The target is RNA polymerase sigma-70 factor (ECF subfamily) from Micrococcaceae.

Target sequence: MRTEPDSDIVAIHTRNYQRVLAYILRRVNDREAAQELAADVFRIAWQRERGADTGIGWLLGVARNVIGNEYRGRRRARELELKLQDGMRAQLHGHPDPRRDLVANALGKVSAKHREVLILAYWDDLNTAELAQVLGCSQSNAGVRLHRARAALAQVLPSAADPGNGV

Starting binder sequence: MEFLIKELRLSYKSLLSAYGESEGDKKVDELFEELFDILRNGDLSKKEDREEARKIAKKIMKKLKEKYGDSREYGFLKILIFVVADLHQ

In silico complex, binder last:
């Protein structure tokens, strides 16, 4: 007997809620707004009758679209950009030791697209297939984007560009 | 490569400091030294050396996740350690 759609969404939500919320919070830096957007992600999964085996890549692809759609308007898109900058700045300045902030500084120097790919792959812990789902591209293209993002970060790290950067 | 090793050490010390700790777990320290050995003496253009570096990096981050996993410093260390392991990927 097939499980009811409500059973499937409960399983999806239980397995994925914290990762979806963390993803959204890093981008909006407003817990109440992030919780509302996370609820929207799971409402969409329910409306689309997603099976209990729905993975994090699909859900974060929905989350990225929900954030984009919510803030696609002129003023909302500008507000989202400012919130992302503030949230990243707050996270980056939690330990005011310039030498300990070198990774945070390097992440700030790379393009927003490269930074997003690095955060998705390594902080959100997405494999290449999941990354492709979030970015809306082929798995092969996600691999290329990740490769380019790593190269961009390596170019701004002290070892490659500035061997004398150590203290 | 020594600058990358220095950056990894500093990133790990920053994580410990965020929790008021001056010393890390002995097993994690040993895993970092294994990783540094591969970074110094291996050739990351070779697949087997990259896979070994990544395997050690995963062990490090798994051991750190339970206590430190929601901190920003954990996220920065995680990004750095895998970017270093994956430079030729």
């Amino acid at each position: 007997m097939r499980t009811e759609p409500d059973s499937d969404i409960v399983a999806i939500h239980t397995r994925n809620y914290q990762r979806v919320l963390a993803y959204i919070l890093r981008r909006v830096n407003d817990r109440e707004a992030a919780q509302e957007l996370a609820a929207d992600v799971f409402r969409i999964a329910w409306q689309r009758e997603r099976g209990a085996d729905t993975g994090i890549g699909w859900l974060l692809g929905v989350a990225r679209n929900v954030i984009g759609n919510e803030y696609r308007g002129r003023r909302r898109a500008r507000e989202l950009e400012l919130k992302l900058q503030d949230g990243m700045r707050a996270q980056l300045h939690g330990h005011p030791d310039p030498r300990r902030d070198l990774v945070a500084n390097a992440l700030g120097k790379v393009s927003a697209k490269h930074r997003e790919v690095l955060i998705l792959a390594y902080w959100d812990d997405l494999n290449t297939a999941e990354l492709a789902q979030v970015l809306g591209c082929s798995q092969s293209n996600a691999g290329v984007r990740l490769h380019r993002a790593r190269a961009a970060l390596a170019q701004v790290l002290p070892s490659a560009a500035d061997p004398g950067n150590g203290v | 490569m020594e600058f990358l090793i220095k950056e990894l050490r500093l990133s790990y010390k920053s994580l410990l400091s965020a929790y008021g700790e001056s010393e890390g777990d002995k097993k994690v320290d040993e895993l970092f030294e294994e990783l540094f050995d591969i970074l110094r003496n291996g050739d990351l253009s070779k697949k087997e050396d990259r896979e070994e570096a990544r395997k050690i990096a995963k062990k490090i981050m798994k051991k750190l996740k339970e206590k430190y996993g929601d901190s920003r410093e954990y996220g920065f260390l995680k990004i750095l350690i895998f970017v270093v392991a994956d430079l030729h990927q």

Every structure and effect described here comes from computational prediction, not from measurement.

Round 1 introduces p.Phe3Glu in the binder's first helix and p.Phe76Leu in its fourth, and predicted binding moves upward. Binder Phe3 has no steady contact with the target, and the glutamate that replaces it only grazes target Pro158. Binder Phe76 lies against target Leu92, Val103, Ala104 and Trp123, whereas the smaller leucine keeps only Val103 and Ala104. Leucine may fit this nonpolar patch more comfortably, and glutamate may suit a position at the rim, but the contacts do not show which matters. Both mutations enter the running best.

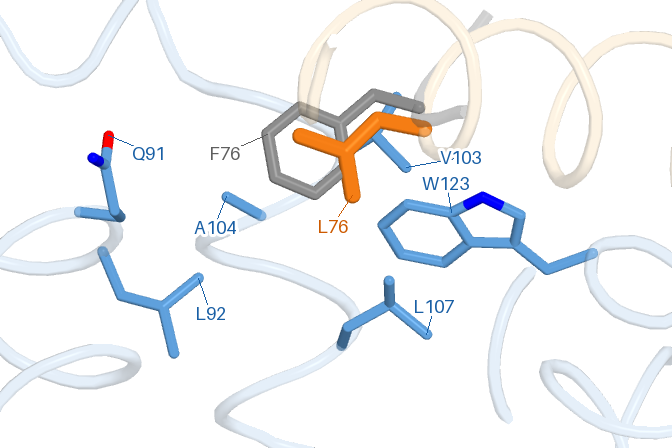
Binder mutation p.Phe76Leu, with the old side chain in gray, the new one in orange, and target residues including Leu92, Val103, Ala104 and Trp123 in blue. Throughout, dashed lines are the polar contacts of just the one model drawn; some don't hold up in repeat predictions, and the text doesn't count them.

Once p.Glu3His and p.Lys78His are introduced in round 2, the modelled interaction weakens. Binder His3 rests on target Pro158. In the fourth helix, His78 stays against target Tyr122 and hydrogen-bonds to its backbone, but lacks the salt bridge that Lys78 makes with target Asp125. The binder shifts, its Lys65 takes over that bridge, and its Asp86 loses hydrogen bonds to target Tyr122 and Arg150. A shorter, mostly neutral histidine is plausibly a poor substitute for lysine here, although its effect is not isolated. Neither mutation is kept.

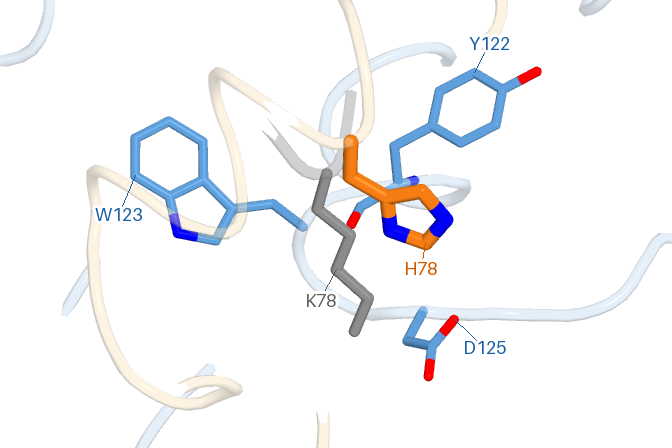
Binder mutation p.Lys78His with target Tyr122, Trp123 and Asp125.

In round 3, it seems that p.Glu3Ala and p.Gln89Phe, placed together in the running best, are unfavorable to predicted binding. Binder Ala3 just brushes target Ser159. At the binder's C terminus, Gln89 makes backbone hydrogen bonds with target His147 and Arg150, while Phe89 merely leans on His147. The binder again shifts, and its Asp86 again loses the bonds to target Tyr122 and Arg150. The new ring probably fails to repay this lost polar network, though the alanine may contribute. The running best stands.

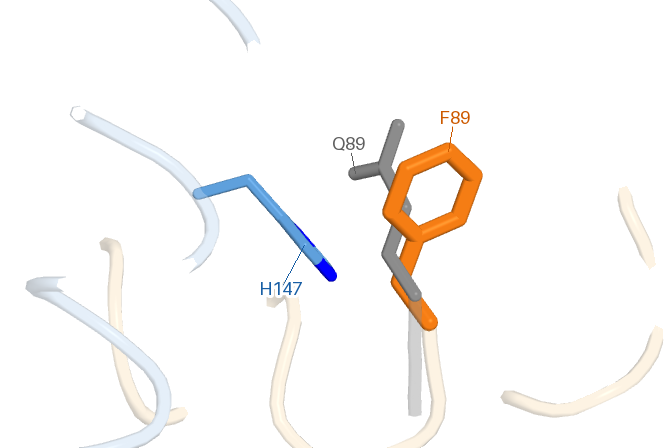
Binder mutation p.Gln89Phe with target His147, the old binder overlaid on the new pose.

Round 4 brings p.Glu7Ile, which renders the binder more potent at binding the target in the prediction. In the first helix, Glu7 lies against target Leu102, a charged group beside a hydrocarbon that cannot satisfy it. Isoleucine instead settles against target Leu157. Because the mutation comes alone, the gain belongs to it, and the likely reason is that a branched nonpolar side chain can cover a leucine without the cost of stripping water from a carboxylate. It is carried forward.

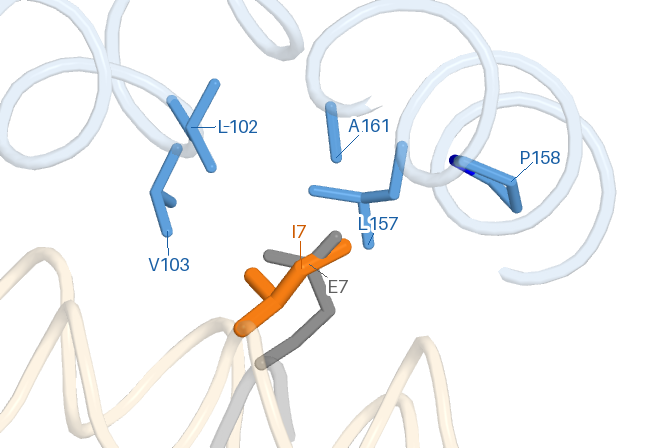
Binder mutation p.Glu7Ile with target Leu102, Val103, Leu157, Pro158 and Ala161.

Consider p.Lys13Glu, in round 5. Relative to the running best, computed affinity is neither appreciably raised nor lowered. At this stage, neither lysine nor glutamate at this first-helix position holds a lasting contact with the target, which probably explains why even a reversal of charge has so little effect. The binder keeps Lys13.

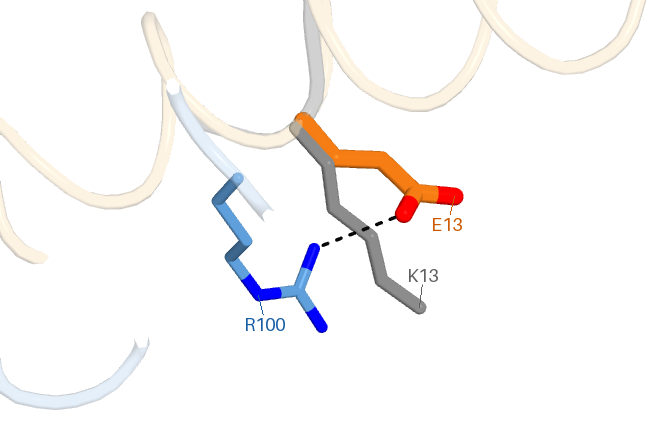
Binder mutation p.Lys13Glu with target Arg100.

Round 6 pairs p.Glu3Lys with p.Leu87Tyr, and the direction of predicted binding is downward. Binder Lys3 lies on target Pro158, and Tyr87, in the binder's terminal loop, meets target Ala154 just as leucine does. The losses appear nearby, where backbone hydrogen bonds vanish between binder Asp86 and target Arg150, and between binder Gln89 and target His147 and Arg150. Their location suggests that the bulky tyrosine disturbs the tail, but this round cannot separate that from the charge reversal at binder position 3. Both are set aside.

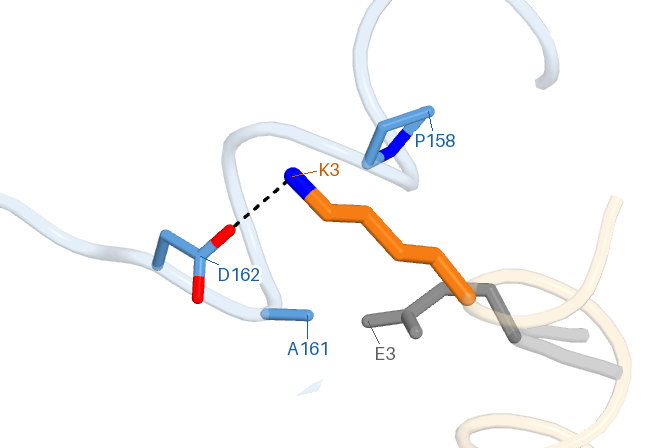
Binder mutation p.Glu3Lys with target Pro158, Ala161 and Asp162.

Once p.Leu8Ile and p.Ser14Gly enter the first helix in round 7, the modelled interaction strengthens. Binder position 8 has no steady partner on the target before or after. Binder Ser14 presses on target Arg100, while glycine only skims Arg99 and Arg100. Its neighbors, however, now engage: binder Leu10 and Lys13 lie against target Arg99, and binder Ser17 hydrogen-bonds to target Asp97. Glycine usually costs a helix some stability, but removing a side chain may let this one seat more closely. An indirect effect of Ile8 remains possible, and both mutations join the running best.

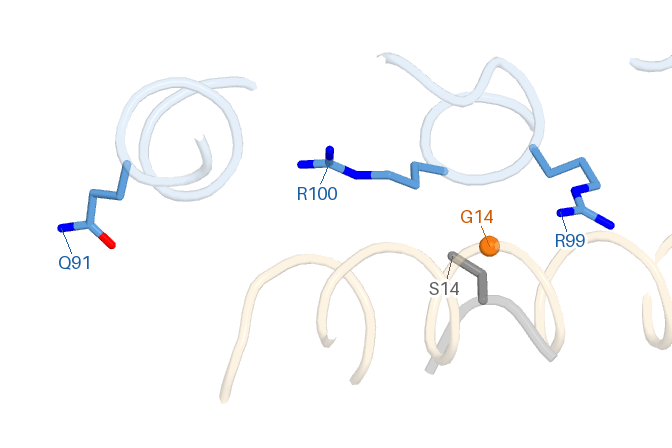
Binder mutation p.Ser14Gly with target Gln91, Arg99 and Arg100.

In round 8, the fourth-helix mutations p.Arg72Asn and p.Gly75Trp appear unfavorable to computed binding. Binder Arg72 forms a salt bridge with target Asp101; asparagine instead hydrogen-bonds to the backbone of target Gly87 and Met88 and touches Met88 and Trp123. Binder Trp75 also rests on target Trp123, which glycine scarcely reaches. Meanwhile binder Asp70 loses its salt bridge with target Arg26 and its hydrogen bond to Trp123, and binder Ile79 gives up target Ile119 while gaining Tyr122. The added packing apparently does not make up for what it displaces. The running best is unchanged.

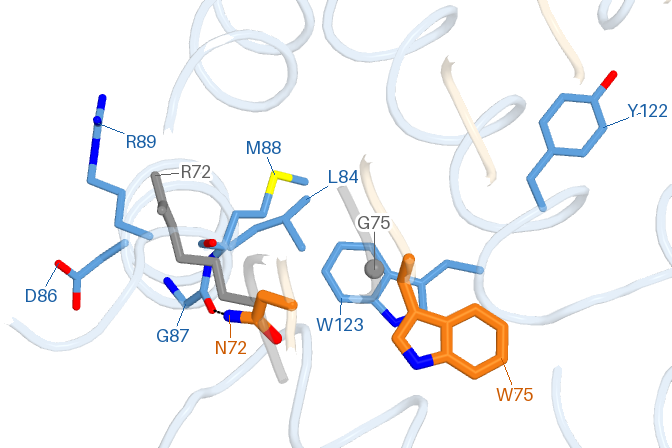
Binder mutations p.Arg72Asn and p.Gly75Trp with target residues including Gly87, Met88, Tyr122 and Trp123.

In round 9, p.Ser11Glu and p.Lys13Ser together are predicted to render the binder less potent at binding. In the first helix, Ser11 lightly touches target Arg99, Leu102 and Val103, whereas glutamate brings a charged side chain against the nonpolar Val103. Binder Lys13 lies along target Arg99 despite their like charges, and serine loses that contact. Binder Leu10 and Ser17 also let go of target Arg99 and Asp97, undoing the contacts gained in round 7. Crowding at position 11, the shorter side chain at 13, or both may unseat the helix. Neither is retained.

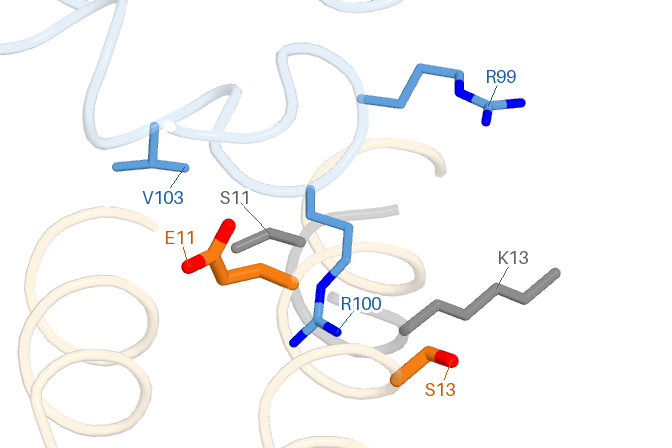
Binder mutations p.Ser11Glu and p.Lys13Ser with target Arg99, Arg100 and Val103.

Consider p.Arg72Asn with p.Leu80Gln, in round 10. Relative to the running best, predicted affinity is greatly lowered. Binder Leu80, in the fourth helix, spans target Val103 and Leu157, but glutamine retains only Val103. Binder Asn72 exchanges the bridge to target Asp101 for contacts with Gln91 and Trp123. The binder moves, its Asp70 loses target Arg26 and Trp123, and its Glu73 loses the bridge to target Arg100. The larger fall than in round 8 suggests that a polar amide is costly in this hydrophobic patch, though Asn72 has a different companion mutation in each round. The pair is discarded.

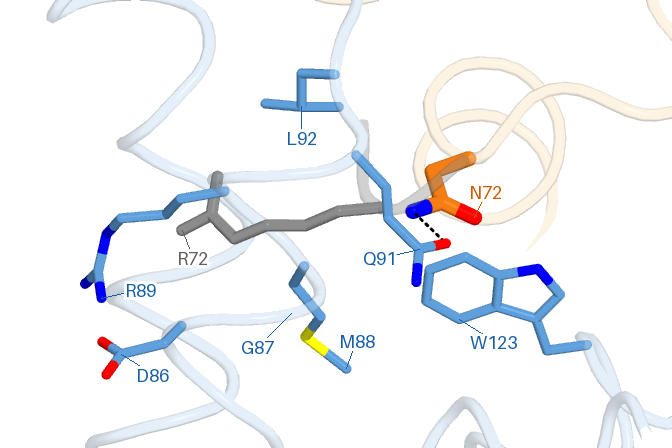
Binder mutation p.Arg72Asn with target residues including Met88, Gln91 and Trp123.

Round 11 makes p.Glu73Leu, and predicted binding shows no clear movement either way. In the fourth helix, the salt bridge from Glu73 to target Arg100 gives way to leucine packing against the same arginine, which also gains hydrogen bonds with binder Ser17. Binder Arg72 loses its bridge to target Asp101 and meets Trp123. These salt bridges thus seem replaceable, perhaps because the new contacts compensate. The running best retains Glu73.

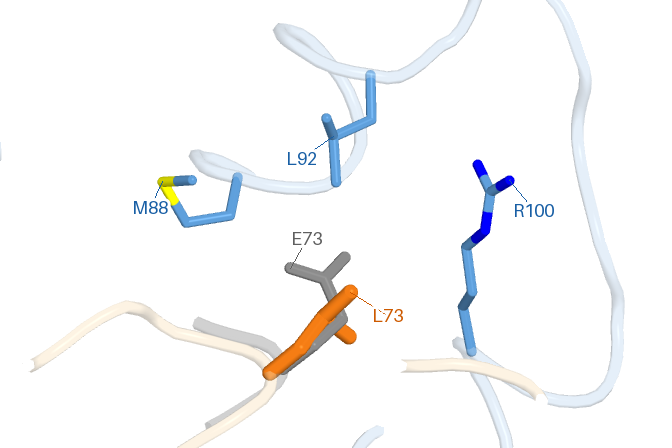
Binder mutation p.Glu73Leu with target Met88, Leu92 and Arg100.

Once p.Leu87Tyr is introduced alone in round 12, the computed interaction weakens. Tyrosine reaches target Ala151 as well as the Ala154 that leucine covers. Yet backbone hydrogen bonds are lost between binder Asp86 and target Arg150, and between binder Gln89 and target His147. This echoes round 6 and shows that tyrosine by itself is enough to lower predicted binding, probably because its ring displaces the tail. Leucine stays.

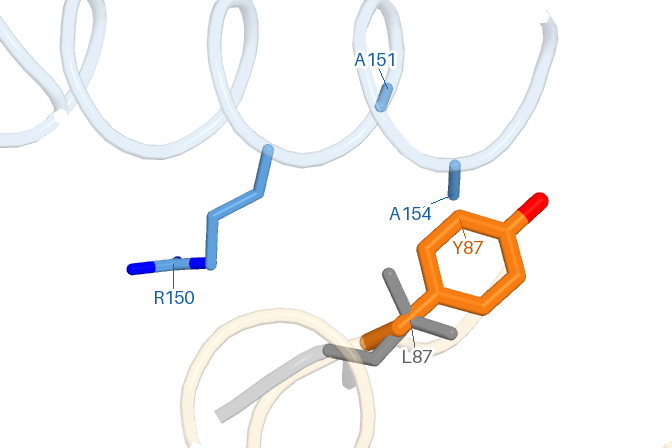
Binder mutation p.Leu87Tyr with target Arg150, Ala151 and Ala154.

In round 13, it seems that p.Glu3Trp and p.Asp70Tyr are together unfavorable to modelled binding. Binder Glu3 by now rests on target Pro158, and Asp70, in the loop before the fourth helix, bonds to target Arg26 and Trp123. Neither aromatic replacement finds a stable partner, and binder Glu73 also loses its bridge to target Arg100. A compact carboxylate can both pair with an arginine and accept a hydrogen bond, so its removal is a plausible, though not isolated, cause. Neither mutation is adopted.

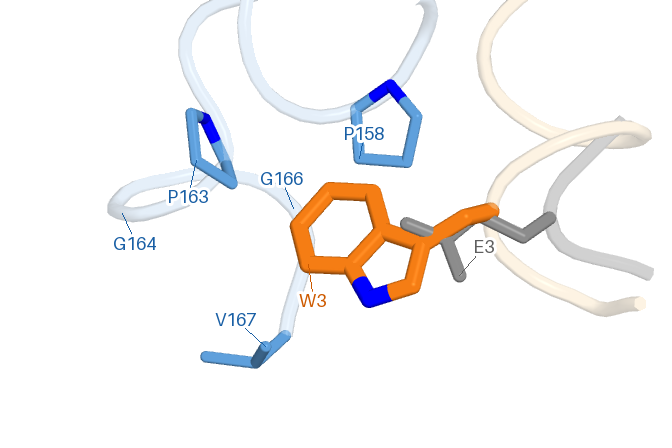
Binder mutation p.Glu3Trp with target residues including Pro158, Pro163 and Val167.

Round 14 combines p.Leu4Gln and p.Glu73Trp, which leave the binder about as potent in predicted binding as before. In the first helix, Leu4 sits against target Leu157, which glutamine hardly reaches. Binder Trp73 replaces the salt bridge with packing on target Ala90 and Arg100, and binder Ser17 again hydrogen-bonds to Arg100. This agrees with the tolerance of position 73 in round 11, although a gain at one site could mask a loss at the other. The running best remains as it is.

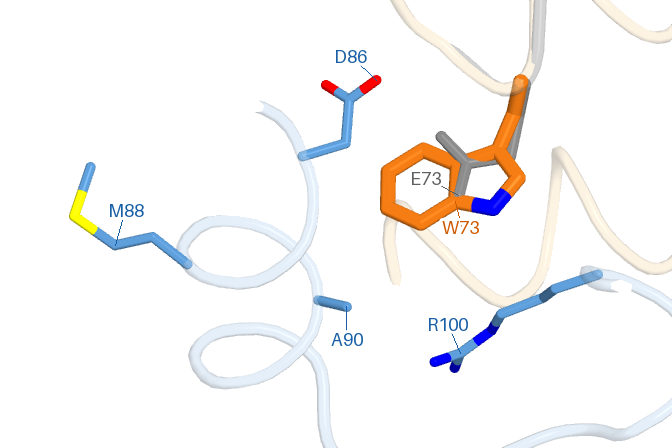
Binder mutation p.Glu73Trp with target Asp86, Met88, Ala90 and Arg100.

Consider p.Arg72Ser with p.Phe82Tyr, in round 15. Relative to the running best, expected affinity is lowered. In the fourth helix, Ser72 touches target Trp123 instead of bridging to Asp101, and either ring at position 82 lies on target Tyr122. Binder Asp86 no longer packs against that tyrosine, and binder Asp70 loses target Arg26 and Trp123, as it does whenever Arg72 is replaced. Since round 11 loses the Asp101 bridge without evident cost, Arg72 may matter more for keeping the neighboring loop in place. The added hydroxyl of Tyr82 could also contribute, and neither mutation is kept.

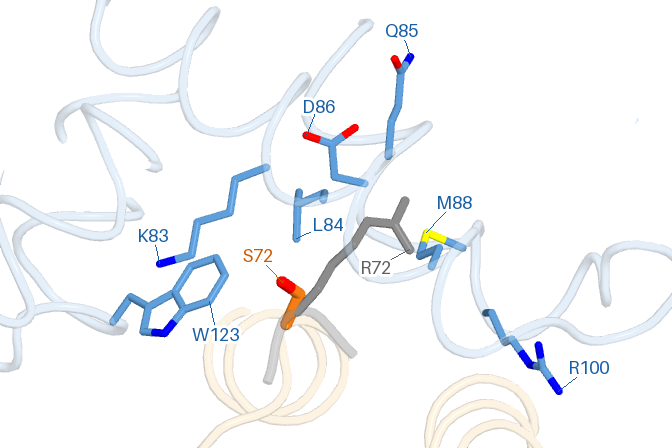
Binder mutation p.Arg72Ser with target residues including Leu84, Met88, Arg100 and Trp123.

The best design overall is the one from round 7, carrying p.Phe3Glu, p.Glu7Ile, p.Leu8Ile, p.Ser14Gly and p.Phe76Leu. Its predicted binding is far better than that of the starting binder, and its interface is modelled with confidence.

Final binder sequence: MEELIKIIRLSYKGLLSAYGESEGDKKVDELFEELFDILRNGDLSKKEDREEARKIAKKIMKKLKEKYGDSREYGLLKILIFVVADLHQ

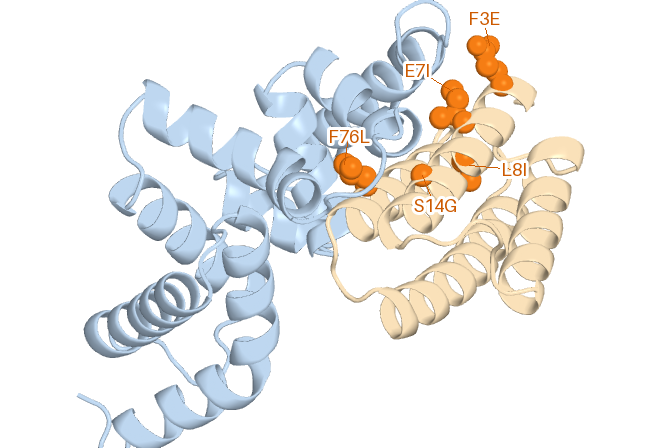
The whole final complex, with the target in pale blue, the binder in pale orange, and side chains that differ from the start as orange spheres.

Against this target, the predictions favor aliphatic side chains at the center of the interface: binder Ile7, Leu76 and Leu80 over target Val103, Ala104 and Leu157. Isoleucine at 7 has the most direct support, and the largest decline accompanies a polar residue at 80. Beside them, binder Ile79, Phe82 and Val83 cover the surface around target Tyr122 and Trp123, while Lys78 supplies a positive charge for target Asp125. Along the first helix, the favored combination has small residues at 11 and 14 and a long side chain at 13, with Leu10 and Ser17 reaching target Arg99 and Asp97.

At the edges, the predictions favor preserving the polar anchors: binder Asp70, with Arg72 nearby, against target Arg26 and Trp123, and binder Asp86 and Gln89 against target Tyr122, His147 and Arg150, with leucine rather than tyrosine at 87. Binder position 73 accepts charged or nonpolar side chains, while the preference at position 3 remains unresolved. The changes to avoid are those that bring polar groups into the hydrophobic center or add aromatic bulk at the expense of these anchors.